Fitting a minibinder to MJ0859

The target was the uncharacterized protein MJ0859 from Methanocaldococcus jannaschii.

Target sequence: MNIMRIPRLYVENAEKHEGRKVVIENGGKVIKFLDKDEEYEGDGKVLYQVIYDDFDNYVLMGTVTKDMIIEYEVGGVRQITYIKKGTKLLEIPAEGYKVYPIVDFGCRILGGHRIAALQSRKGDIRFVNTPVNGIVLFLKEVPAKRENYVFYILPEEEIKFEEE

Starting binder: SKELRKEIRKILARAEDFMMGDKRDEKELDEINKEFIEILQKLIKEYGDEEFEDMLDIGEELLDKGKKLKALVFIANYLHKYLKEVEQ

All structures and changes in binding described here were computed, and none was measured.

The first step made D54E+I58Y in helix 3 of the binder. D54 only grazed the target's K145, and I58 had no lasting contact. The pair was predicted to bind slightly better and became the running best. Y58 lay against the target's P143, while E54 found no steady partner. Aromatic rings pack well on proline, so the tyrosine may have helped, but neither substitution was tested alone.

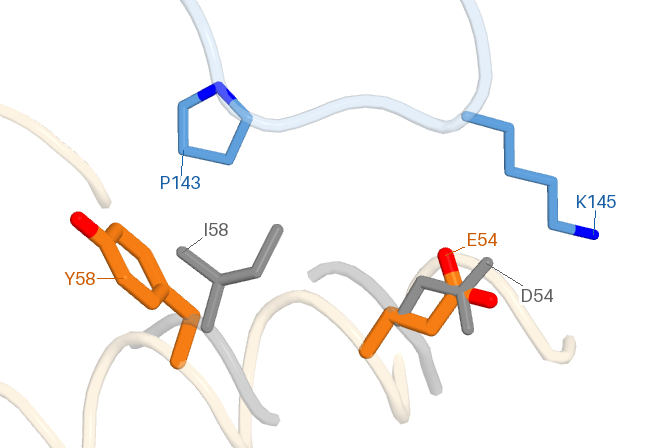
I58Y and D54E near target P143 and K145, with old side chains gray, new ones orange and target residues blue. In every panel, a dashed line is a polar contact in that particular model; only those that persist from model to model count as bonds in the text.

Next came E16M in helix 1, where the glutamate had rested on the target's M61. This was predicted to be slightly helpful and was carried forward. M16 touched both L60 and M61 of the target, and contacts appeared elsewhere, including binder L72 with target L60. A flexible, nonpolar side chain probably suited this greasy patch better than a carboxylate, which is costly to shield from water.

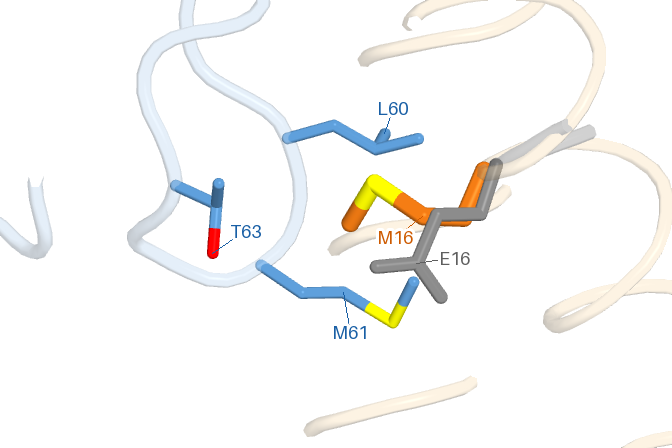
E16M beside target L60, M61 and T63.

H80M replaced a helix 4 histidine that also leaned on the target's M61. The variant was predicted to bind worse and was dropped. M80 still touched M61, but the binder's L12 no longer did. The methionine may have disturbed the packing shared by several side chains around that residue.

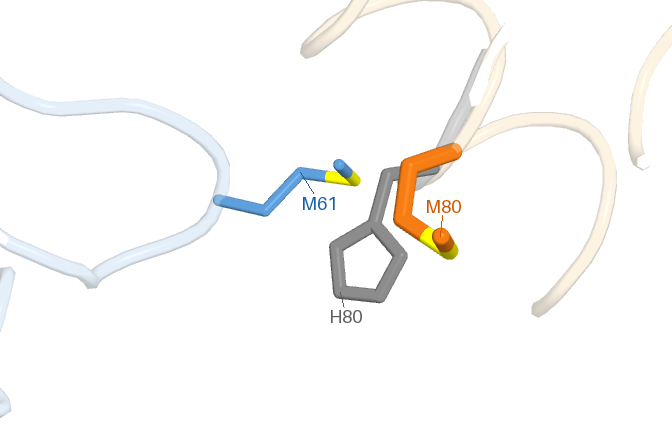
H80M beside target M61.

The following step combined G21A+D25S+K45D. The binder's loop residue G21 made a backbone hydrogen bond to target K66, whereas D25 in the same loop and K45 in helix 2 had no stable contacts. The set was predicted to be tolerated, without gain, and the running best stood. None of the new residues held a contact. The hydrogen bonds from binder positions 19 and 21 to K66 disappeared, as did the salt bridge from binder R24 to target E15. The contacts do not explain why these losses cost so little.

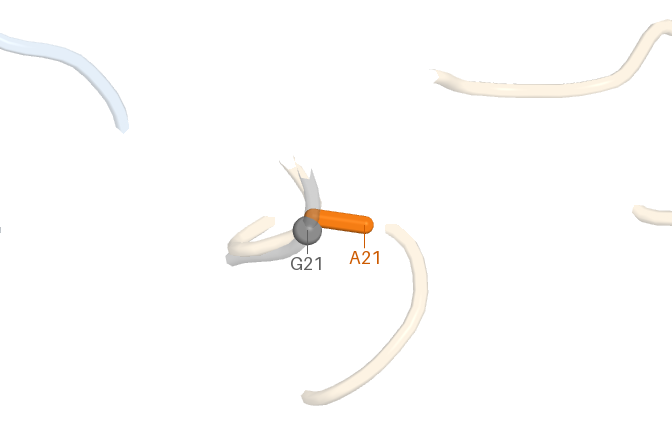
G21A, with no target residue near enough to be drawn.

E61K+L62Y+A76G changed two helix 3 residues that had no regular partner, along with a helix 4 alanine that brushed the target's L60. Predicted to be advantageous, all three entered the running best. Y62 packed against target P143, K61 held no contact, and G76 still only skimmed L60. Nearby, binder Y58 settled against target P143 and A144, and binder E54 against K145. Two tyrosines around the proline offer a plausible reason, although the step did not separate the substitutions.

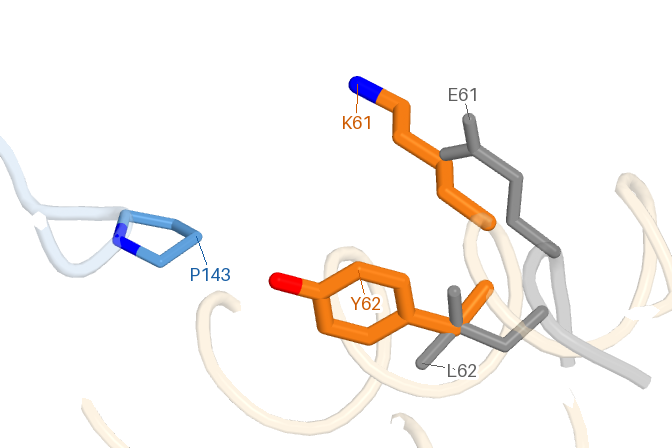
L62Y and E61K, shown with target P143.

M19A+K23E+K70R came next. In helix 1, M19 lay on target L60 and T65 and made a backbone hydrogen bond to K66, while loop residue K23 was unengaged. K70 in helix 4 formed salt bridges with target D54 and D56, and hydrogen bonds with N57 and the backbone of D53. The combination was predicted to be damaging and was set aside. E23 gained a salt bridge to K66, but A19 no longer reached L60. R70 kept both salt bridges, lost the hydrogen bonds and approached the target's positive K140. The new ion pair apparently could not offset lost packing and possible repulsion.

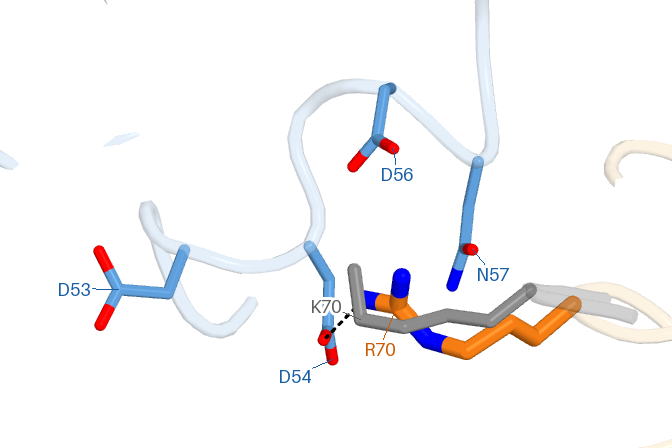
K70R among target D53, D54, D56 and N57.

M16F+K70R paired the same change at the aspartate-binding lysine with replacement of the methionine lying on target L60 and M61. This variant was predicted to bind worse than the running best. F16 kept both contacts and added target T63. R70 again lost the bond to D53 and sat near K140. Its presence in two setbacks suggests that lysine fitted this acidic loop better, though arginine was never tried alone.

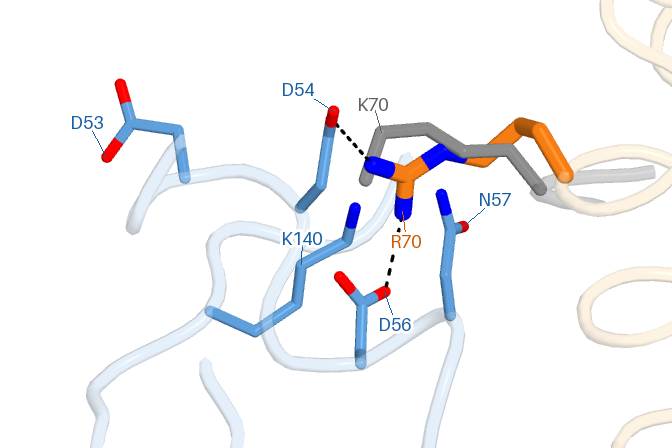
K70R with target D53, D54, D56, N57 and K140.

L12F enlarged a helix 1 leucine in contact with the target's M61. The substitution was predicted to be harmful, so leucine stayed. F12 touched M61, but binder M16 lost that contact and picked up target T63. The rigid ring may have crowded its neighbor out of position.

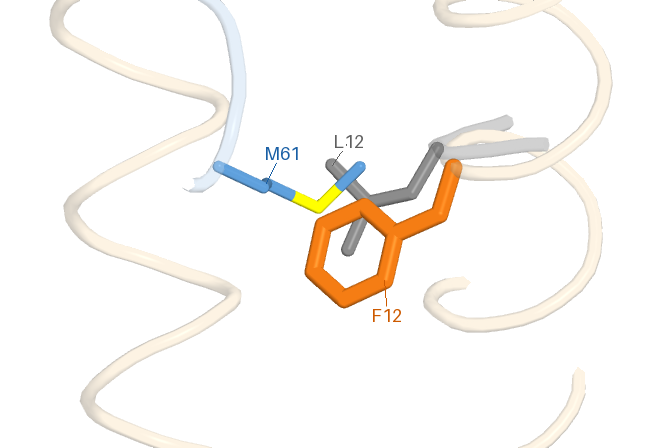
L12F beside target M61.

In R24K+G76T, the loop arginine had formed a salt bridge with target E15, and the glycine had scarcely met target L60. Worse binding was predicted, and neither was kept. T76 packed against L60 and M61, while K24 left E15 and lay near the target's like-charged K66. Trading attraction for repulsion could account for the result, but the threonine may also have been a tight fit.

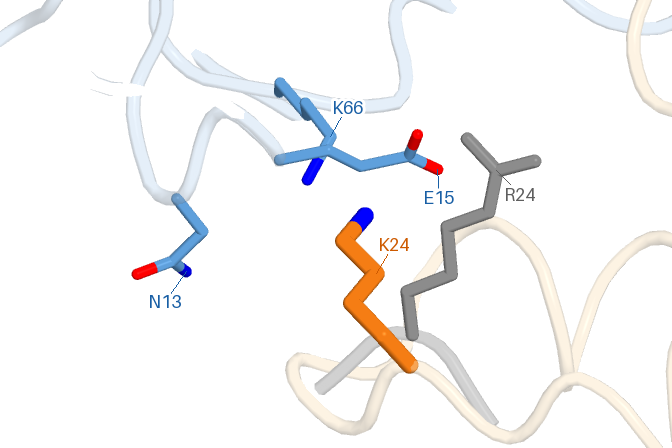
R24K with target N13, E15 and K66.

M20F+R24H+G76W altered those same two positions and also M20, a helix 1 residue that lay against target T65 and K85 and hydrogen-bonded through its backbone to K85. The design was predicted to bind far worse and was discarded. The binder adopted a different pose, with F20 near target H17 and Q49 to I51, H24 on M4 and I6, and W76 on I51. Tryptophan in place of glycine might have left too little room for the original arrangement, but any of the three could have contributed.

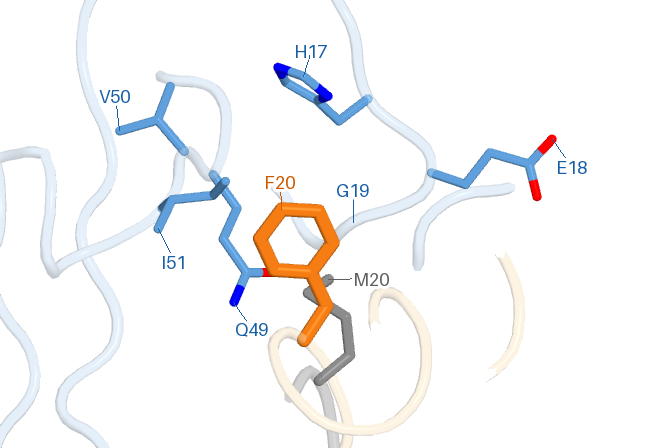
M20F near target H17, E18, G19, Q49, V50 and I51, with the old binder laid onto the new pose.

H80Y returned to the histidine on the target's M61. It was predicted to be harmless but no improvement, so histidine remained. Y80 kept the M61 contact, although some packing on target P143 to K145 was lost. Taken with H80M, this suggests that a flat ring served the position better than a flexible chain.

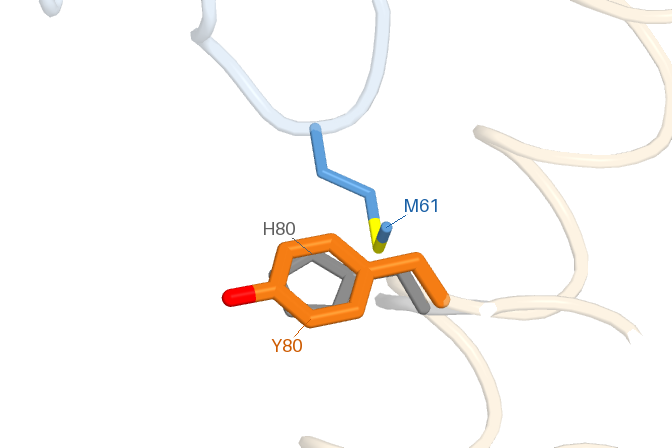
H80Y beside target M61.

M20N put a smaller, polar residue in place of the methionine touching target T65 and K85. Predicted binding was about the same, and the running best was unchanged. N20 preserved both contacts and the backbone hydrogen bond to K85. That bond needs no particular side chain, which may explain the tolerance, although the step containing M20F left it uncertain whether a bulky one would fit.

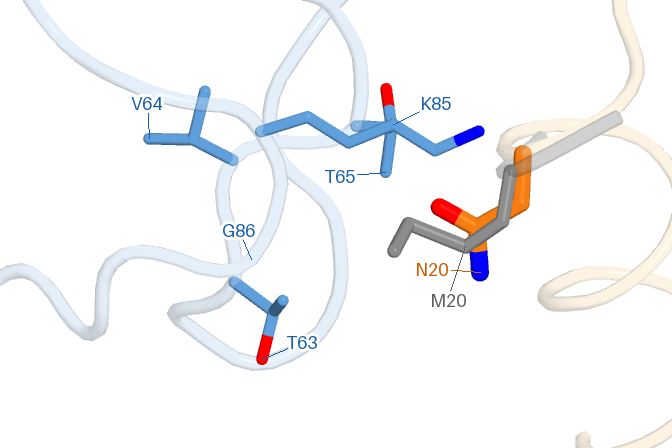
M20N with target T63, V64, T65, K85 and G86.

A15I+L72M changed two binder residues facing target L60: A15 in helix 1 hardly reached it, and L72 in helix 4 rested on it. The pair was predicted to be very damaging and was not retained. I15 now packed against L60, while M72 had no steady target contact. The branched isoleucine may have crowded the space between the helices, or the leucine's packing may have been hard to replace. The exchange of contacts alone does not explain so large a loss.

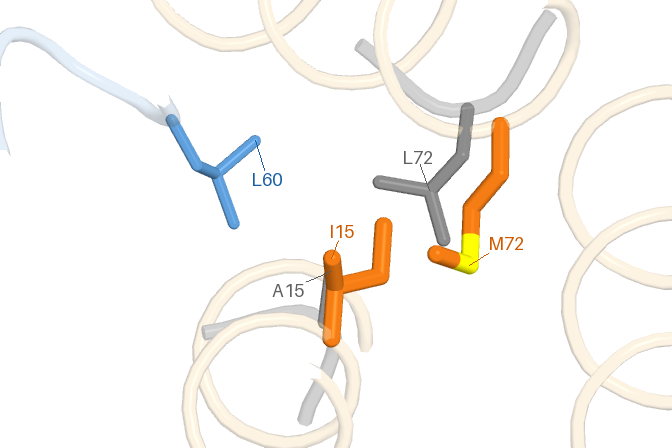
A15I and L72M around target L60.

M16I+V73T replaced the methionine on target L60 and M61 and a helix 4 valine on target N57 and L60. These substitutions were predicted to be tolerated, leaving the running best in place. I16 kept both nonpolar contacts. T73 gave up L60 but hydrogen-bonded to the backbone of target D56, so a polar gain may have balanced a loss of packing.

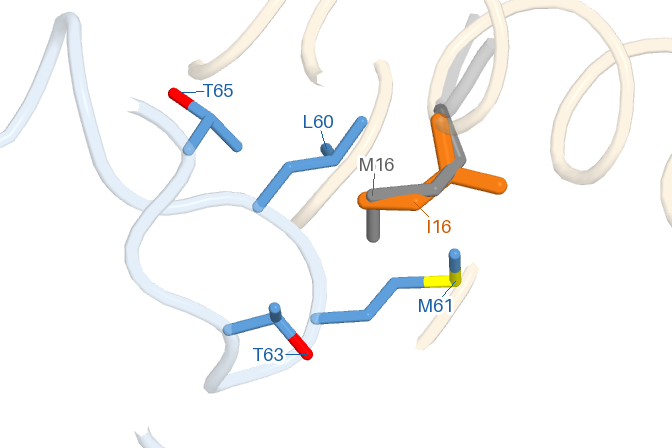
M16I with target L60, M61, T63 and T65.

The best design overall carried E16M+D54E+I58Y+E61K+L62Y+A76G and was predicted to bind far better than the start.

Final binder: SKELRKEIRKILARAMDFMMGDKRDEKELDEINKEFIEILQKLIKEYGDEEFEEMLDYGEKYLDKGKKLKALVFIGNYLHKYLKEVEQ

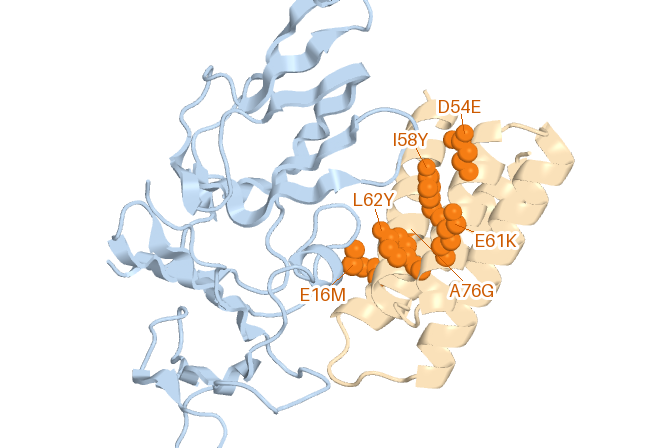
The final complex, with the target pale blue, the binder pale orange and side chains that differ from the start as orange spheres.

The predictions favored a binder that surrounds the target's L60 and M61 with moderately sized nonpolar side chains: leucine at binder positions 12 and 72 and methionine at 16 and 19, joined by a histidine or tyrosine ring at 80. Isoleucine at 16 was tolerated together with threonine at 73. The preferred design also had small residues at 15 and 76, and tyrosines at 58 and 62 against the target's P143. Around these patches, binder K70 paired with target D54 and D56, R24 with target E15, D22 with target K85, and E50 and E54 with target K145. Position 20 accepted methionine or asparagine.

The predictions disfavored phenylalanine at 12, methionine at 80 and, slightly, glutamate at 16. With less certainty, because the substitutions came in groups, they also argued against added bulk at 15 or 76, shortening M19, and replacing R24, K70 or L72.